Replacements in a minibinder against Nisaea dihydroneopterin aldolase

The starting design is a helical minibinder of 84 residues, modelled against dihydroneopterin aldolase from Nisaea.

Target sequence: MARDRIGDNVTSLDVVRESAANPERQPSYTVKIRDLVLNMFIGVHEFEKAKPQRVKVSVELTLDYPEEGIGNHYSRVFCYETFIGRIRMIAEAGHVLLVEGFAERICDLAFDDRRIRAVKVEVEKLDIFSDAAGVGTLIEKFRPQD

Starting design: NDELLLDFHERMKEKYKGNLLVYPFLFYAHQIVASDTPEEREEYRRKMREEFAQISEPAQKLFEEMLADFEEFEEELEEEEAEQ

A model of the two together, with the target as the first chain:
Amino acid sequence: MARDRIGDNVTSLDVVRESAANPERQPSYTVKIRDLVLNMFIGVHEFEKAKPQRVKVSVELTLDYPEEGIGNHYSRVFCYETFIGRIRMIAEAGHVLLVEGFAERICDLAFDDRRIRAVKVEVEKLDIFSDAAGVGTLIEKFRPQD
Amino acid sequence: NDELLLDFHERMKEKYKGNLLVYPFLFYAHQIVASDTPEEREEYRRKMREEFAQISEPAQKLFEEMLADFEEFEEELEEEEAEQ
């Protein structure tokens, strides 16, 4: 049977009305990493290449919620310790040119976990202006294969 | 087994403390244990090997050490599951 193609309606074998088959209706949960401060080399200016500066990273991850629940099952949780460790690896590996590039690399790390539906990353330099708490970028990405 | 996985995680962090490479390794180990199918597990093993193949020779030696630790853990996990 041909599907009705009015934008928001998908009816064939992609059965729209089953909540488990519709990504917008699947349960989700959020993991937050707030205000991770790194001391790293970042930025385009020569004074930024000469010494490290404080960079604040915040990450919000949206994950598929497992049908069986999480309960007390460590294997079912997102391990934020390893994720933060991988972020630290990027920061320590060498000079990072742009806050936007750093944020993009953090997004890429997040999507290595198949459960991640979306990621929001904020990266701020804290030491650039004495009269600003920070300057930086906020990037939000969604898993492209939905 | 969740208790075994948590214990493995802590043992690895202690054994390799001060080396950030333990974190990408533990990411893949966790995903392999948590995967539902053999196909998913093999895909994570492939990705792990690819990531560590791009690192320095001293880091490759470290990777082989961590892999041996993980293989021992996998044997422990298989034994525990067989007893259940």

The binder's first helix lies against target Tyr74 and Ser75 and forms a salt bridge with Glu81. Its second helix runs along target Thr82, Gly85, Arg86 and Met89, while its third pairs acidic side chains with target Arg86 and Arg114. All structures and binding outcomes here come from computation rather than experiment. Each variant is made from, and compared with, the best design so far, called the incumbent.

1. What does Ala34Gly do in helix 2, where the alanine grazes target Ser75? Result: The replacement is predicted to be neutral. Glycine also grazes Ser75, while binder His30 trades a hydrogen bond to that residue's backbone for contact with target Cys79. The methyl group seems to contribute little here.

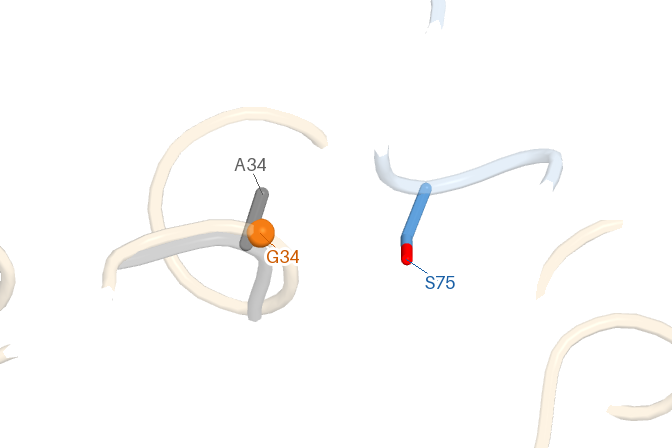
Ala34Gly beside target Ser75, with the old side chain in gray, the new in orange and target residues in blue. Throughout, dashed lines are the polar contacts of just the one model drawn; the discussion ignores those that don't recur across predictions.

2. How does Leu20Ile fare in helix 2, where the leucine rests against target Arg88, Met89 and Glu92? Result: The variant ranks worse. Isoleucine keeps Arg88 and Met89 but loses Glu92, perhaps because branching nearer the backbone changes its reach.

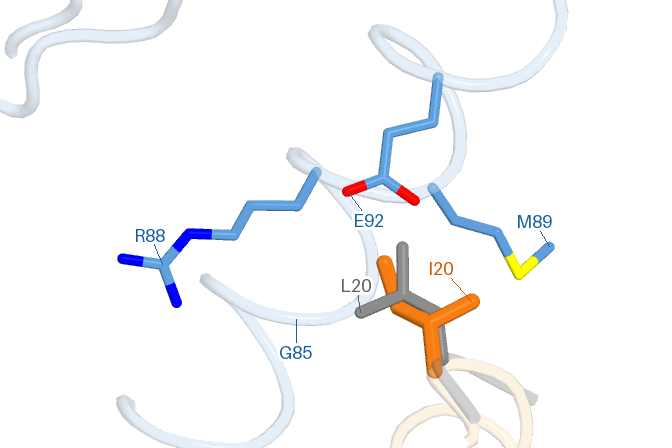
Leu20Ile with target Gly85, Arg88, Met89 and Glu92.

3. What happens when His9Lys and Glu51Asp come together? Binder His9, in helix 1, contacts and hydrogen-bonds to target Tyr74, and binder Glu51, in helix 3, forms a salt bridge with target Arg86. Result: The predicted effect is strongly negative, and the binder cannot be placed reliably. The shorter aspartate may struggle to reach Arg86, but either replacement could be responsible.

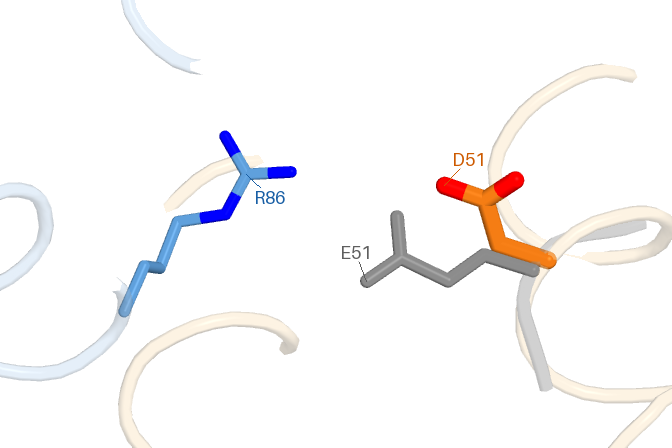
Glu51Asp near target Arg86, with the variant laid onto the incumbent's pose.

4. Does Gln54Lys matter, at a helix 3 position with no consistent target contact? Result: The variant ranks about the same. Lysine finds no lasting partner either, which probably explains why the added charge changes little.

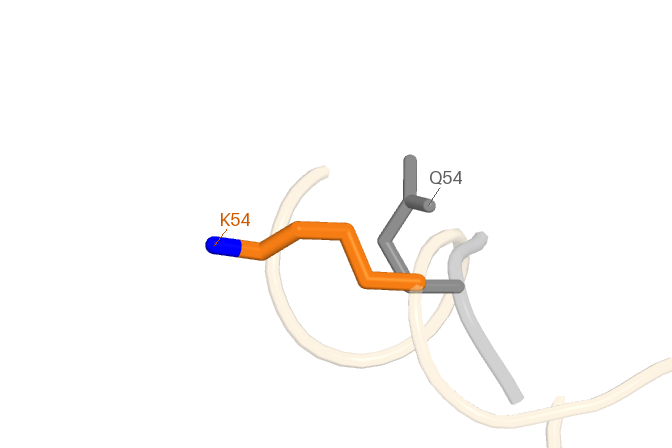
Gln54Lys, with no target residue near enough to draw.

5. What follows from Phe27Thr in helix 2, where the ring lies against target Arg86, Asp112 and Asp113? Result: The replacement is predicted to destabilize the complex greatly. No dependable binding arrangement emerges. A small polar side chain probably cannot supply the broad packing surface of the ring.

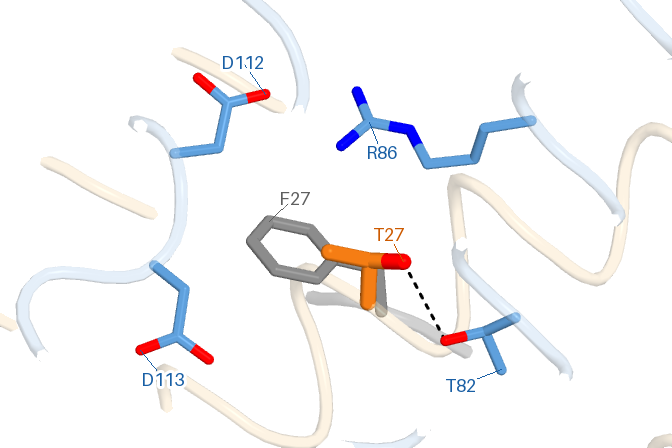
Phe27Thr with target Thr82, Arg86, Asp112 and Asp113.

6. How does Leu6Tyr affect helix 1, where the leucine leans on target Tyr74? Result: The predicted effect is neutral. Tyrosine keeps that contact and adds no other, suggesting that either an aliphatic or an aromatic surface serves.

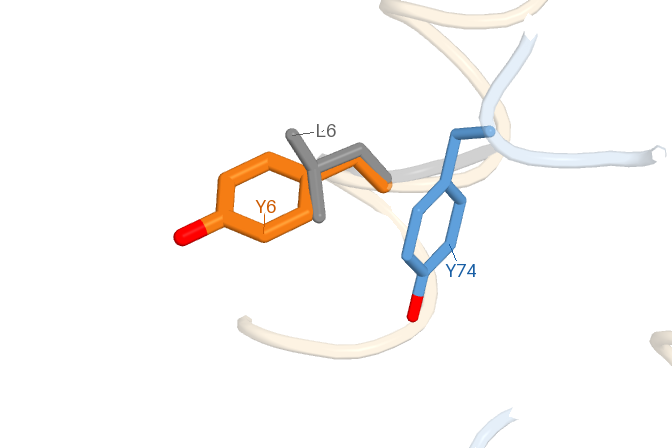
Leu6Tyr beside target Tyr74.

7. What does His9Met do, given that the histidine touches and hydrogen-bonds to target Tyr74? Result: The variant ranks about level with the incumbent. Methionine sits against Tyr74 without the hydrogen bond, and binder His30 loses its bond to the backbone of target Ser75. Nonpolar contact appears sufficient at position 9.

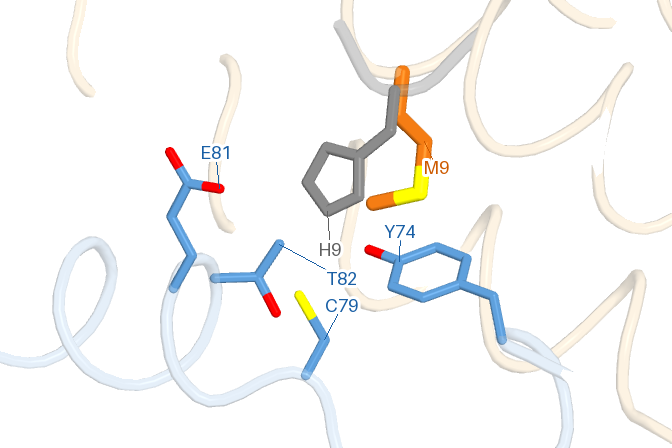
His9Met with target Tyr74, Cys79, Glu81 and Thr82.

8. What comes of pairing Pro24Ala with Leu26Thr in helix 2? The proline contacts target Arg86 and Met89, and the leucine only brushes target Thr82. Result: The variant is a poorer predicted binder, and its position on the target is uncertain. Lost proline packing or a change in helix shape could contribute, but the replacements cannot be judged separately.

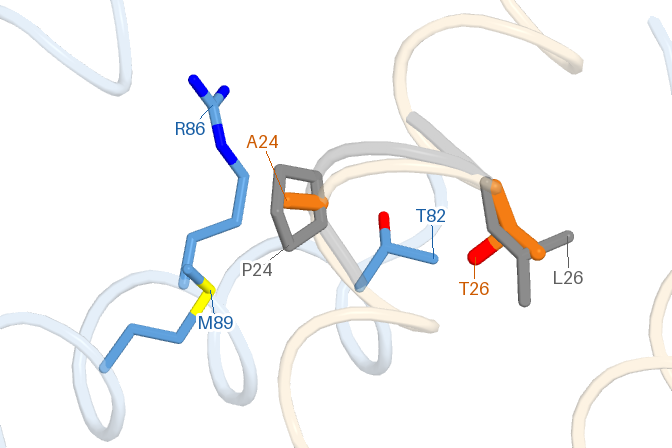
Pro24Ala and Leu26Thr with target Thr82, Arg86 and Met89.

9. What about Leu26Gln alone, at that same light contact with target Thr82? Result: It is predicted to be deleterious. Glutamine still brushes Thr82, binder His9 loses its hydrogen bond to target Tyr74, and binder Glu10 no longer sits near the like charge of target Glu81. These shifts do not clearly explain the outcome. The nonpolar leucine may instead support the binder's own fold.

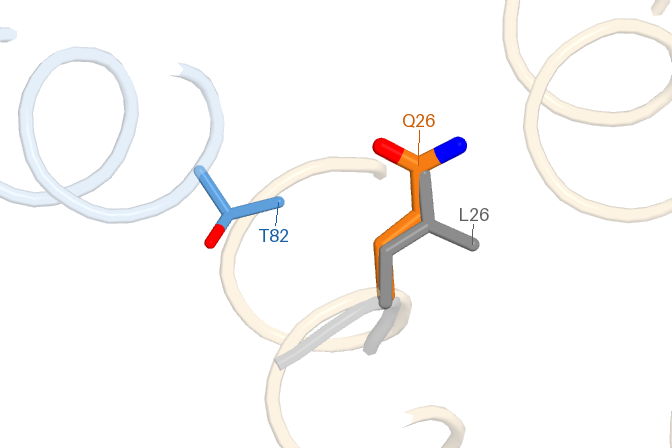
Leu26Gln beside target Thr82.

10. What does Ala34Asn bring to the alanine's glancing contact with target Ser75? Result: Predicted binding is essentially unchanged. Asparagine hydrogen-bonds to the Ser75 backbone, but binder Asp2 and Tyr44 lose their bonds to the backbones of target Tyr74 and Arg114, respectively. The gain and losses may cancel.

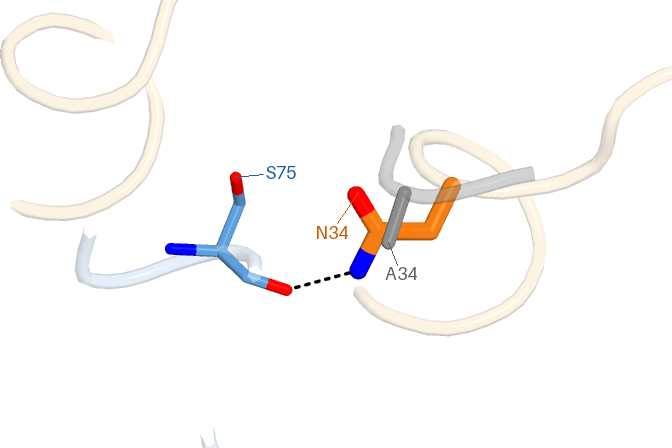
Ala34Asn beside target Ser75.

11. How does Gln31Leu fare in helix 2, where the glutamine skims target Asp113 and Arg115? Result: The replacement is predicted to stabilize the complex, and this variant succeeds the starting design as the incumbent. Leucine settles against Asp113, while binder Phe27 leaves that residue and gains target Phe78, Thr82 and Phe83. Binder His9 loses its hydrogen bond to target Tyr74, and binder Leu20 loses target Arg88. The benefit plausibly comes from seating the Phe27 ring among aromatic neighbours, which would shield nonpolar surface from water.

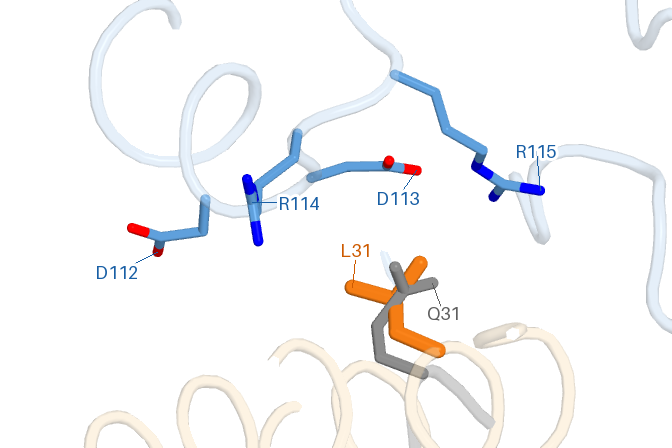
Gln31Leu with target Asp112, Asp113, Arg114 and Arg115.

12. What happens with His9Met plus Tyr28Phe? Binder His9 now only grazes target Tyr74, Cys79 and Thr82, while binder Tyr28, in helix 2, contacts and hydrogen-bonds to target Asp112. Result: The predicted effect is positive, and both replacements are carried forward. Methionine lies against Tyr74. Phe28 lacks the hydrogen bond but contacts target Arg86 and Asp112, while binder Phe27 gives up Asp112. Closer packing at either site may help. His9Met alone is neutral in the starting design, which hints at a role for Phe28, but the background has since changed.

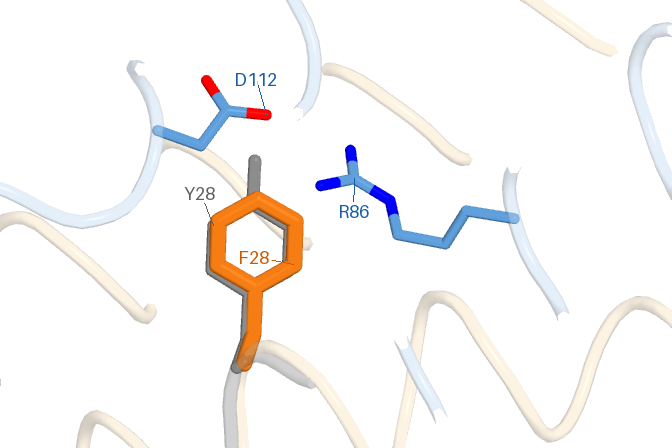
Tyr28Phe with target Arg86 and Asp112.

13. What does Phe27Ser do, now that the ring sits among target Phe78, Thr82, Phe83 and Arg86? Result: The variant ranks worse. Serine makes only faint contact with Thr82 and Arg86, and binder Glu40 gains contact with target Arg114. That gain apparently cannot offset the missing aromatic packing.

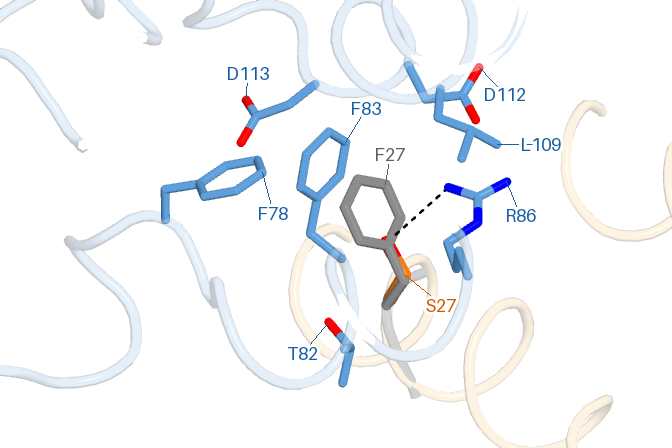
Phe27Ser with target residues including Phe78, Thr82, Phe83 and Arg86.

14. How does Leu20Ile behave when the leucine contacts just target Met89 and Glu92? Result: Here it is predicted to be neutral, and leucine stays. Isoleucine again meets target Arg88 and Met89. It now exchanges Glu92 for Arg88, whereas in variant 2 it simply loses a partner, which may explain the difference.

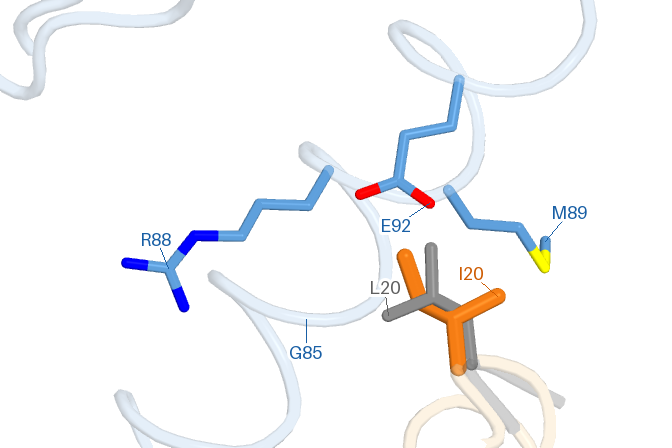
Leu20Ile among target Gly85, Arg88, Met89 and Glu92.

15. What is the effect of Phe27Leu, at the ring's site against target Phe78, Thr82, Phe83 and Arg86? Result: The variant is a far poorer predicted binder, with no trustworthy placement on the target. Hydrophobicity alone seems insufficient, so the flat ring probably matters. The contacts do not explain why leucine costs more than serine.

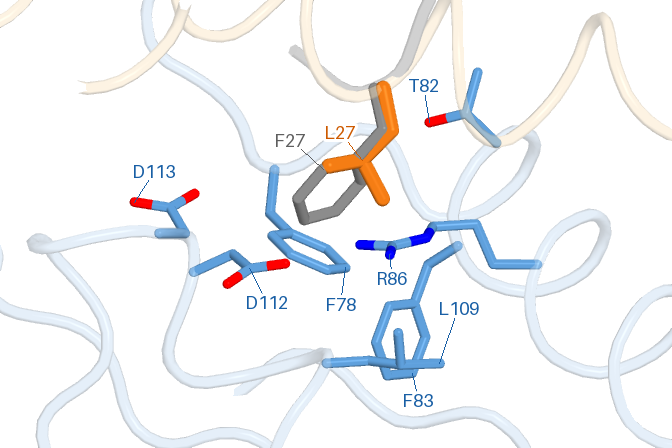
Phe27Leu with target residues including Phe78, Thr82, Phe83 and Arg86.

16. What does Ala34Gly do in the present incumbent, where the alanine presses against target Ser75? Result: It is predicted to be beneficial and is kept. Glycine only skims Ser75, and binder Asp2 loses a hydrogen bond to target His73. No new contact explains the gain. Removing the methyl group may ease a tight fit that is absent in variant 1.

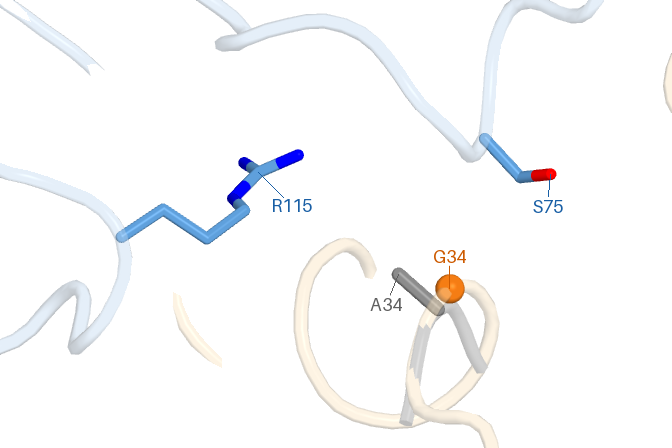
Ala34Gly with target Ser75 and Arg115.

The best design overall is variant 16, which carries His9Met, Tyr28Phe, Gln31Leu and Ala34Gly. It ranks far better than the starting design, and its interface is predicted with confidence.

Final design: NDELLLDFMERMKEKYKGNLLVYPFLFFAHLIVGSDTPEEREEYRRKMREEFAQISEPAQKLFEEMLADFEEFEEELEEEEAEQ

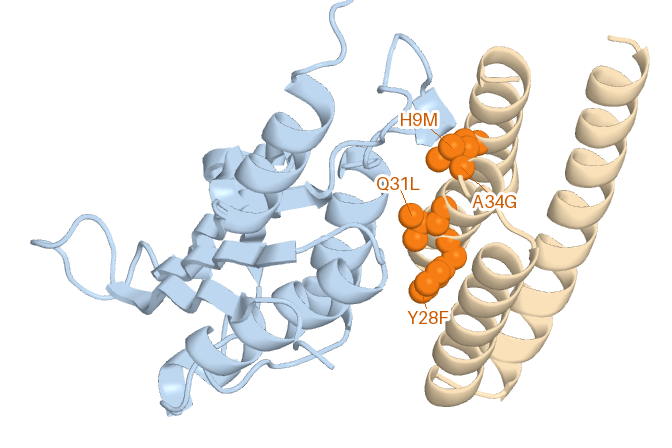
The final complex, with the target in pale blue, the binder in pale orange and side chains that differ from the start as orange spheres.

What does this target want from a binder? The predictions favor an interface centred on helix 2, with phenylalanine at binder position 27 against target Phe78, Thr82, Phe83 and Arg86, and leucine nearby at 31. They also favor keeping binder Leu20 beside target Met89, and Leu26 despite its slight contact. Binder Met9 and Phe28 are favored as a pair, and Gly34 helps only in the later background.

Around this core, the best model covers target Tyr74 with nonpolar side chains at binder positions 5, 6 and 9. It also retains salt bridges from binder Lys13 to target Glu81 and from binder Glu51 to target Arg86. The predictions disfavor threonine, serine or leucine at 27, glutamine at 26, and the pairs His9Lys with Glu51Asp and Pro24Ala with Leu26Thr. Overall, they appear to reward well-fitted packing more than extra hydrogen bonds.